Substitutions in a nanobody directed at an AraC family transcriptional regulator

The surface covered by the nanobody consisted of a set of strands bearing aromatic, aliphatic and charged side chains, together with an acidic loop that presented a phenylalanine. It belonged to an AraC family transcriptional regulator from Bacillales, and the sequence used may represent one domain of that protein.

Target sequence: MIDSSNFATMMQQFKADKFIGKRMRLSCFLKTKDVDTFSGMWMRVDNAFDDVLQFDNMSNRPIKGTTQWNRYTIVLDVPSESSVISFGVILTGQGIIWADQFRFEEVDKNVATTNLEIQTELLDEPVNLSFEEEIS

Starting nanobody: EVQLVESGGGLVQAGGSLRLSCAASGFTFSIRAMTWYRQAPGKEREWVAAITKDGDTAYADSVKGRFTISRDNSKNTVYLQMNSLKPEDTAVYYCNVKLRGRYPGTEEYWGQGTQVTVSS

Predicted structure:
Amino acid sequence: MIDSSNFATMMQQFKADKFIGKRMRLSCFLKTKDVDTFSGMWMRVDNAFDDVLQFDNMSNRPIKGTTQWNRYTIVLDVPSESSVISFGVILTGQGIIWADQFRFEEVDKNVATTNLEIQTELLDEPVNLSFEEEIS
Amino acid sequence: EVQLVESGGGLVQAGGSLRLSCAASGFTFSIRAMTWYRQAPGKEREWVAAITKDGDTAYADSVKGRFTISRDNSKNTVYLQMNSLKPEDTAVYYCNVKLRGRYPGTEEYWGQGTQVTVSS
Repeated sequence: MIDSSNFATMMQQFKADKFIGKRMRLSCFLKTKDVDTFSGMWMRVDNAFDDVLQFDNMSNRPIKGTTQWNRYTIVLDVPSESSVISFGVILTGQGIIWADQFRFEEVDKNVATTNLEIQTELLDEPVNLSFEEEIS
Repeated sequence: EVQLVESGGGLVQAGGSLRLSCAASGFTFSIRAMTWYRQAPGKEREWVAAITKDGDTAYADSVKGRFTISRDNSKNTVYLQMNSLKPEDTAVYYCNVKLRGRYPGTEEYWGQGTQVTVSS
């Protein structure tokens, strides 16, 4: 039985203020085992009205199966109306994901963004997530 | 359980006023923005007004100067004061909240709506 309460995600939120007007790259190393549905890193930028301005959960490039450590990236703009930036790791279905060495860096505007349209519906399936993370 | 319950709708003559209320429960009201939408028959739902947790407001152009959104955190309630009503304001009015869970997406909740009918 898949228990929807067993998914684990790292989620961090912080004020957008220092990043307004910048293009930001979030990156980390991810490793997976036996992922049968979907996993990845995600990032979201919200305004003060709780609307999503920028979003990427890697749904167009999901990590599946068993993979070695690889570096993955999300590149989003932080528009002038931004209030909060959030990010984390998601695993849908069965499998294991490990994450290590998150970095959040300004990049030049010639680096292409990876933003996706936000999904407004909840996932109906439970998720189970196991991961180790290194705190530096 | 998240619940949003709108009230205060009714039939009113053009030029009249109504005050809508939305009572909220099941989440921390004081840290969330609240939004009013409306949907006229045969039309898509349209955004009307929103208020941030700090009380900053925004309005659709069609209602600016006539409608005022406000909140009372002690009552977990958001209000829409509607003045100088026109027949084109006739619609079902919905209260909306966007929550953030453990999930990267948006958890959006709607009330059942309250009917406003403006007769000419």

All structures and effects described here came from computational prediction of the interface, and none was measured. Residues are numbered sequentially along each chain, without an antibody numbering scheme.

In the starting model, binder A33 in CDR1 and A50, T52 and A58 in CDR2 surrounded target F49. Binder R32, K98 and R100 formed salt bridges with target D50, D51 and D46, respectively. Further along CDR3, R102 lay against target F7, Y103 against L123, and P104 against W42 and I90. Each variant was made from the running best, initially the starting nanobody, and compared with it.

(1) With A33E/R102S, the modelled interface deteriorated sharply, and no reliable pose was obtained. Binder A33 had rested on target F49 and D50, with a backbone hydrogen bond to D50, while R102 had touched target F7. A glutamate at position 33 would plausibly crowd and repel the acidic loop, although its effect was not separated from that of R102S.

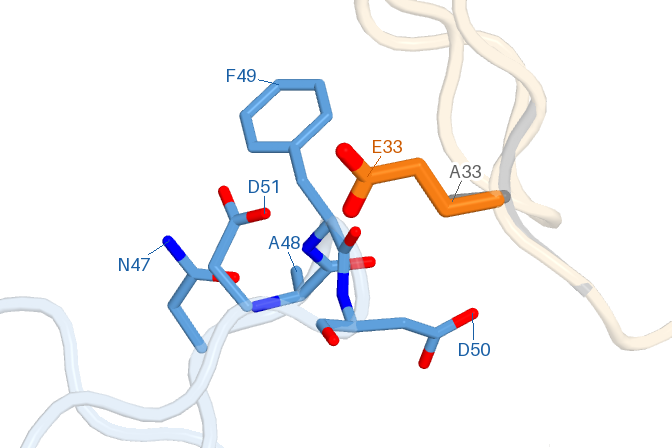
A33E laid onto the earlier pose beside target N47 to D51, with the old side chain gray, the new one orange and target residues blue. Only one of the repeated predictions is pictured each time, with dashes for its possible hydrogen bonds; a bond that most other predictions lack is treated as absent in the text.

(2) P104G improved the modelled interface and became the running best. In CDR3, glycine gave up the proline's packing against target W42 and I90 but kept the backbone hydrogen bond to target R44. The pose shifted, giving binder R100 a hydrogen bond to target S86 and bringing binder Y103 and E108 against target I90 and T120, respectively. Removing the proline ring probably freed the loop to settle more favorably.

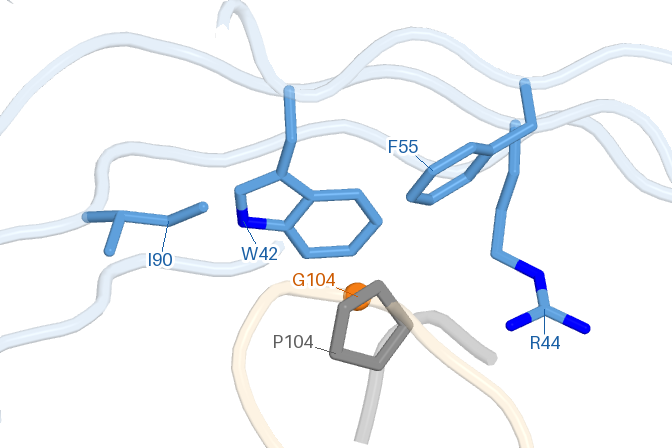
P104G with target W42, R44, F55 and I90.

(3) The modelled interface deteriorated with G26R/T106Q. Position 26 in CDR1 made no consistent contact in either form. In CDR3, T106 had hydrogen-bonded to target R44, whereas glutamine lay against target I118 and formed a main-chain hydrogen bond with E121. Binder E108 left target T120 as the pose moved. The new contacts may have been a poor exchange, but G26R could also have contributed.

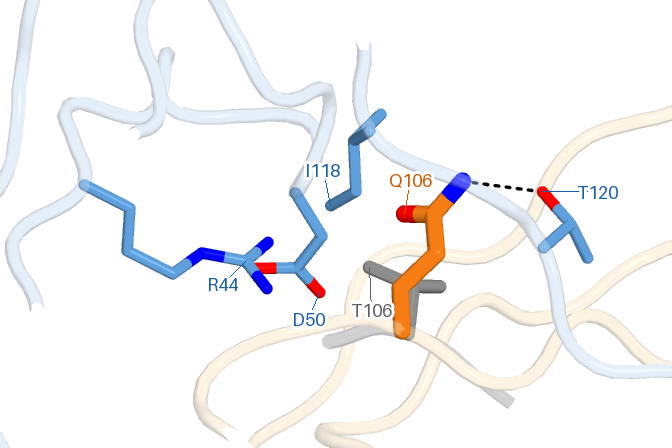
T106Q with target R44, D50, I118 and T120.

(4) R32I, in CDR1, caused the modelled interface to deteriorate. Isoleucine still touched target D50 but could not replace the arginine's salt bridge, and binder A33 and K98 also lost their packing against that aspartate. The charge pair therefore appeared to help seat the neighboring binder residues on the acidic loop.

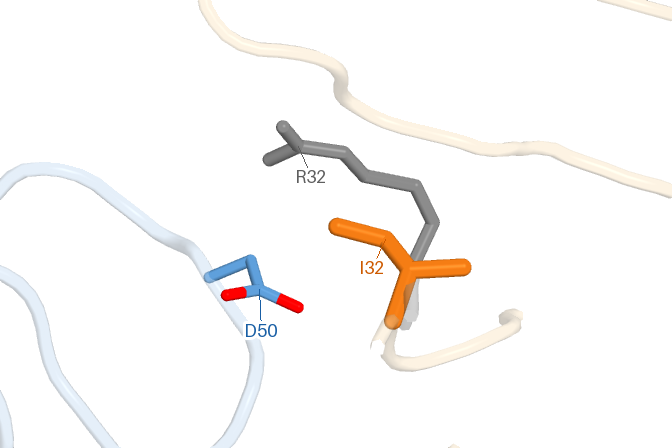
R32I beside target D50.

(5) Y109F left the modelled interface essentially unchanged and was not retained. Neither aromatic residue, at the end of CDR3, engaged the target consistently, so the hydroxyl seemed dispensable. The pose moved and binder E108 lost its contact with target T120, at no evident cost.

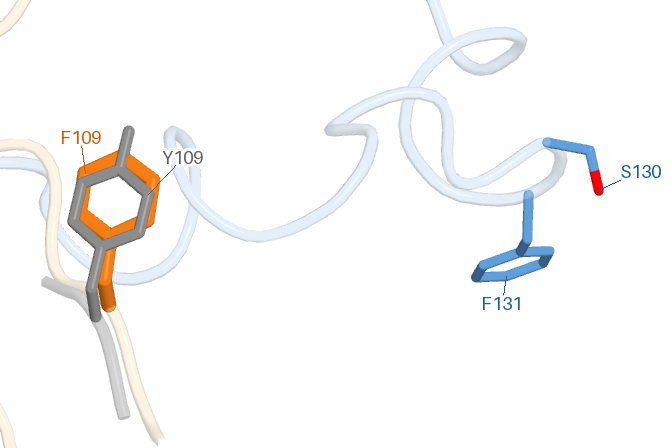
Y109F with target S130 and F131.

(6) After R102T, the modelled interface was about as favorable as before, and the running best was kept. Despite a shift in pose, threonine rested on target F7 as arginine had. This CDR3 contact apparently required neither a positive charge nor a long side chain.

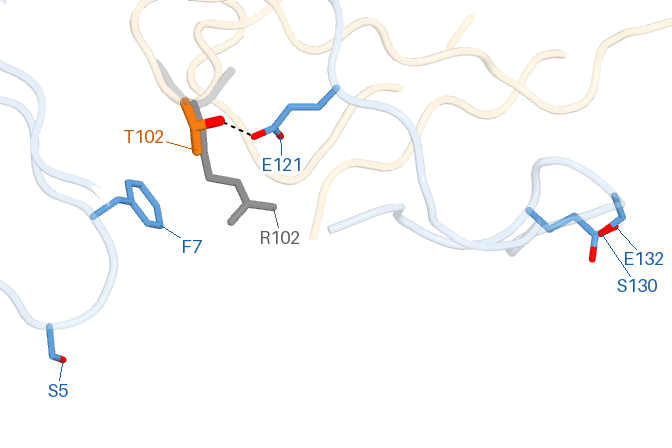
R102T with target S5, F7, E121, S130 and E132.

(7) K98N/L99F/R100A/T106E produced a large deterioration of the modelled interface, leaving the nanobody without a dependable placement. Binder K98 had paired with target D51, R100 had bonded to target D46 and S86, and T106 to target R44, while L99 had no stable contact. Removing positive charges from CDR3 and adding a negative one probably suited the acidic surface poorly, though no single substitution could be blamed.

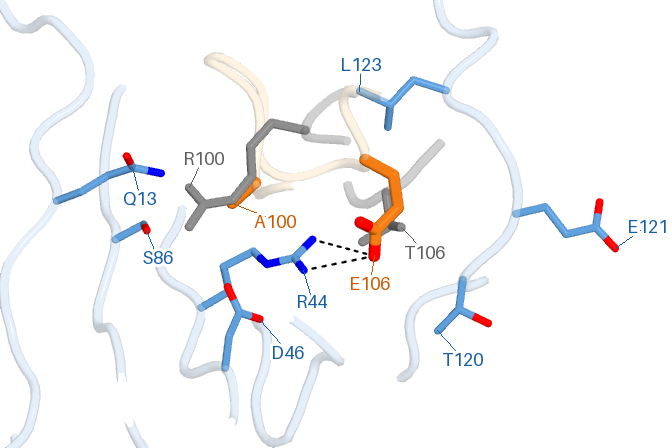
R100A and T106E with target residues including R44, D46 and S86.

(8) With T52V/D56S in CDR2, the modelled interface deteriorated markedly. Valine packed against target A48 and F49 as threonine had, while serine lost the glancing contact of binder D56 with F49. In the altered pose, binder A33 no longer packed against target D50, nor binder E108 against target T120. These modest changes did not readily explain so large an effect.

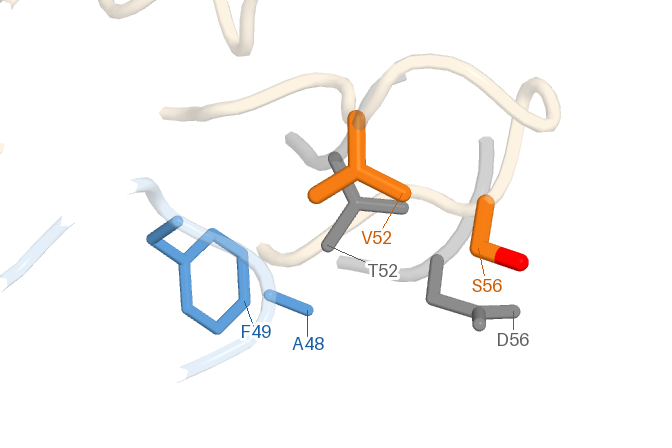
T52V/D56S beside target A48 and F49.

(9) I51F/L99R led to a steep deterioration of the modelled interface. Binder I51 in CDR2 had only grazed target F49, and neither new side chain held a contact, suggesting an indirect effect on loop conformation. The pose shifted so that binder K53 paired with target D50 and touched V84. Binder R100 moved onto target W42 and away from R44, giving up its bonds to D46 and S86.

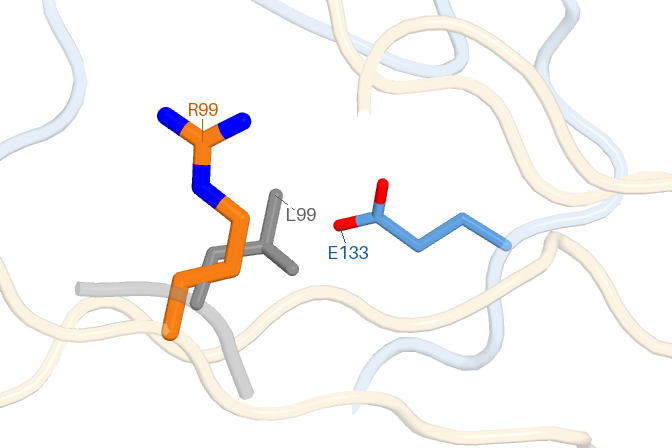
L99R with target E133.

(10) G104N/E107T made no appreciable difference to the modelled interface and was not carried forward. Asparagine preserved the backbone bond to target R44, added a hydrogen bond to T9 and lay against W42, while binder position 107 remained unengaged. Binder K98 gained packing on target D51, but binder R102 left target F7. Position 104 thus had room for a side chain, consistent with proline's rigidity having been the earlier limitation.

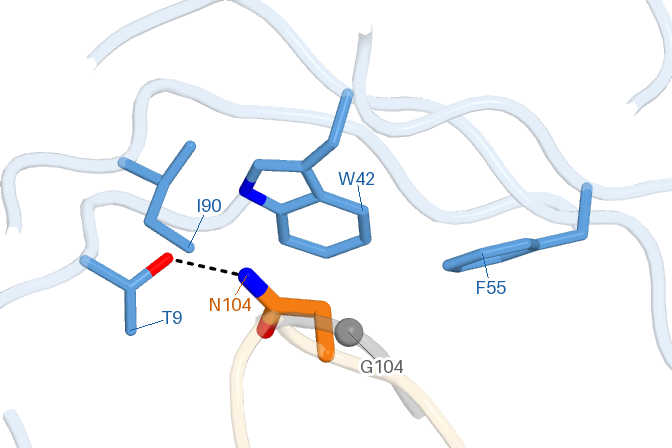
G104N with target T9, W42, F55 and I90.

(11) The modelled interface improved with T52S/Y103L, and both substitutions joined P104G in the running best. Serine maintained the contacts with target A48 and F49. Leucine kept the tyrosine's packing on target I90 and its backbone hydrogen bond to N57, but no longer reached F38 or T92, and binder E108 left target T120. The smaller side chains may have allowed a better fit in the shifted pose, although the contacts showed no obvious gain and neither substitution was tested alone.

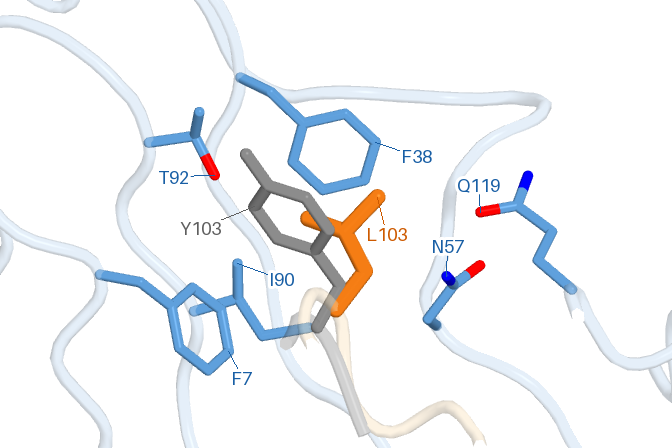
Y103L with target residues including F38, N57, I90 and T92.

(12) T106L made the modelled interface deteriorate. Leucine exchanged the threonine's hydrogen bond to target R44 for hydrophobic contact with V52. As the pose changed, binder R100 moved from target R44 to M11 and lost its salt bridge with D46. In this background, the added packing apparently did not repay the lost polar interactions.

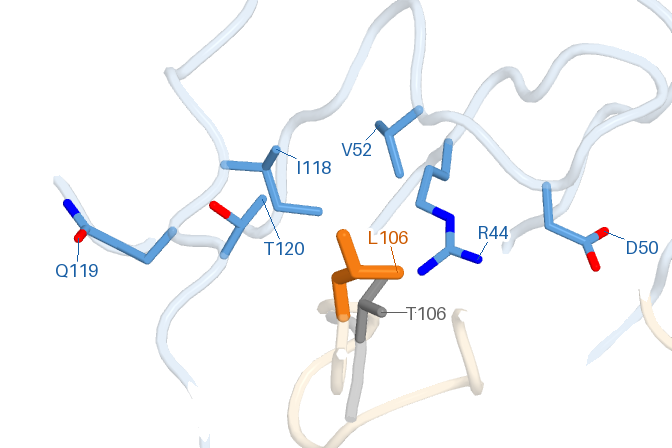
T106L with target residues including R44, D50 and V52.

(13) For A50V/T106R, the deterioration of the modelled interface was severe. Valine in CDR2 stayed against target F49. Residue 106 lost its bond to target R44, instead pairing its backbone with target Q119 and E121 and hydrogen-bonding to T120. Binder R100 again left target R44 and D46, this time for M11 and W42. Either a rearranged CDR3 or extra bulk beside F49 could have been responsible.

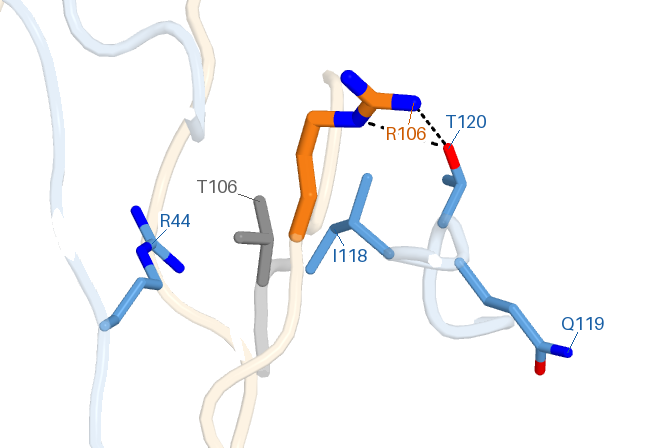
T106R with target R44, I118, Q119 and T120.

(14) With A58S, the modelled interface held steady, and the running best stayed as it was. Serine lay against target F49 just as alanine had, indicating that this edge of the CDR2 surface tolerated a small polar group without clearly benefiting from it.

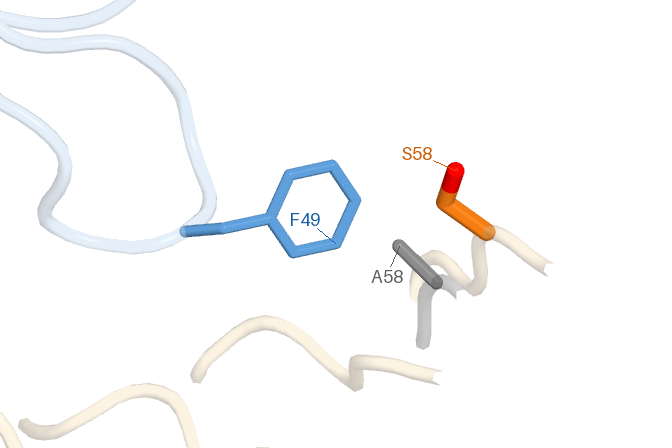
A58S beside target F49.

(15) A50G/S52G/A58S/T106F caused the modelled interface to deteriorate greatly. The glycines only brushed target F49, although binder S58 kept its contact and D56 closed in on the ring. Binder F106 packed against target V52 and I118 in place of the hydrogen bond to R44, and binder R100 lost its hold on target R44 and D46. Stripping side chains from around F49 was a plausible cost, but could not be distinguished from the change in CDR3.

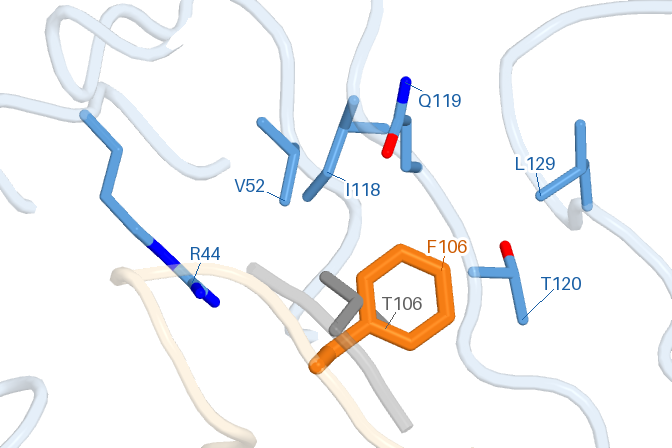
T106F with target residues including R44, V52 and I118.

(16) With D56E/A58S/R100P/T106L, the modelled interface improved, and all four substitutions entered the running best. The longer E56 packed against target F49, which aspartate had only skimmed, and S58 remained on the same ring. P100 made no stable contact, surrendering the bonds to target D46 and S86 but also removing a positive charge close to target R44. L106 lay across target R44, D50 and V52, while binder G105 lost its backbone bond to R44 in the shifted pose. Because T106L alone had been unfavorable and A58S neutral, the gain appeared to depend on D56E, R100P or the combination. One possibility was that leucine fitted better once the arginine no longer occupied the space beside R44.

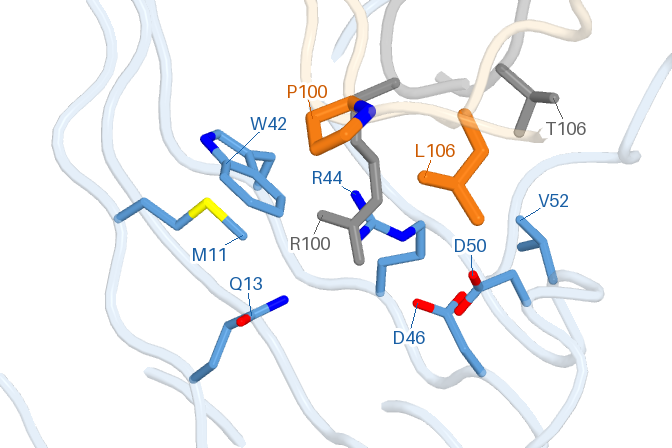
T106L and R100P with target residues including R44, D46, D50 and V52.

(17) A33D brought a drastic deterioration of the modelled interface, and the complex could not be predicted with confidence. The alanine in CDR1 had fitted against target F49 and D50, with a backbone hydrogen bond to the latter. Aspartate would put a carboxylate beside that of D50, and the likely repulsion and crowding agreed with the result for the variant containing A33E.

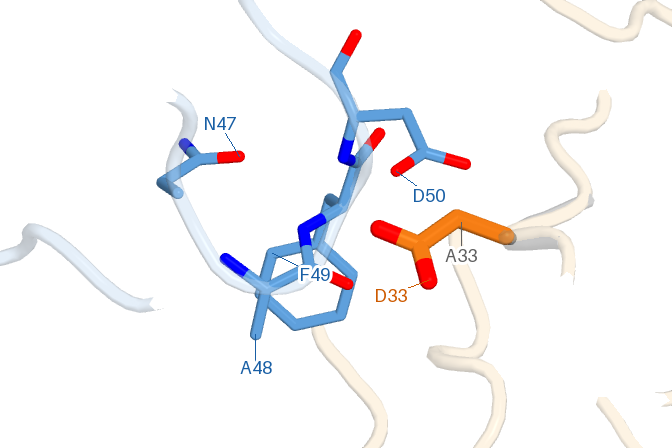
A33D laid onto the earlier pose beside target N47, A48, F49 and D50.

(18) I31T had little effect on the modelled interface and was not adopted. Neither side chain made a persistent contact with the target, which probably explained why this CDR1 position was more tolerant than its neighbors R32 and A33.

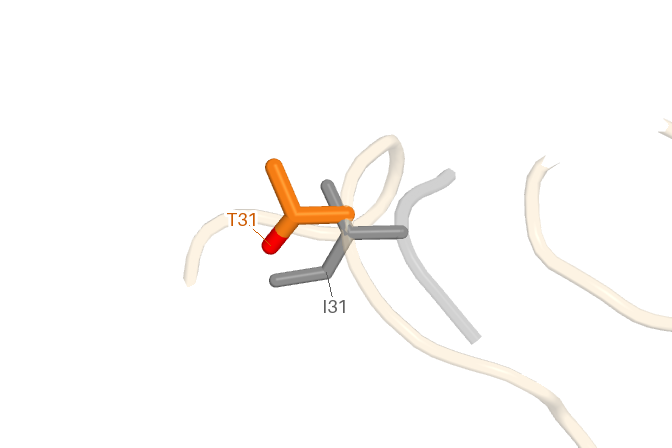
I31T, with no target residue near enough to be drawn.

The best design overall was variant 16, which carried T52S/D56E/A58S/R100P/Y103L/P104G/T106L. Its interface was predicted with confidence and was greatly improved over that of the starting nanobody.

Final sequence: EVQLVESGGGLVQAGGSLRLSCAASGFTFSIRAMTWYRQAPGKEREWVAAISKDGETSYADSVKGRFTISRDNSKNTVYLQMNSLKPEDTAVYYCNVKLPGRLGGLEEYWGQGTQVTVSS

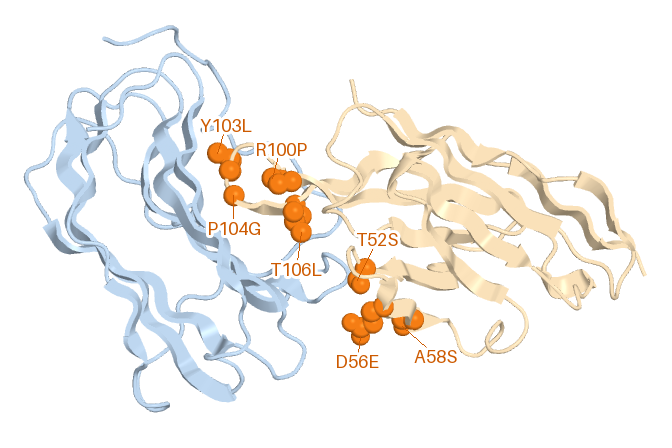
The final complex, with the target pale blue, the binder pale orange and side chains that differ from the start as orange spheres.

Taken together, the predictions favored a binder that enclosed target F49 and complemented the adjacent aspartates. Binder R32 and K98 supplied positive charges for target D50 and D51, and a small, uncharged A33 sat directly against the loop. Binder A50, S52 and S58 provided compact side chains around F49, with the longer E56 also reaching the ring.

On the strands, the predictions favored glycine over proline at binder position 104, with its backbone bonded to target R44. Aliphatic L103 covered target F38 and I90, and either arginine or threonine at position 102 served against target F7. Around target R44, the preferred residues depended on context: threonine was favored at binder position 106 while R100 paired with target D46, and leucine only in the combination that included P100. The changes to avoid, on these predictions, were an acidic residue at position 33, loss of the positive charge at position 32 and a larger residue at position 106 while R100 remained. Less certainly, since they were tested only alongside other substitutions, valine and glycine at positions 50 and 52 were also disfavored.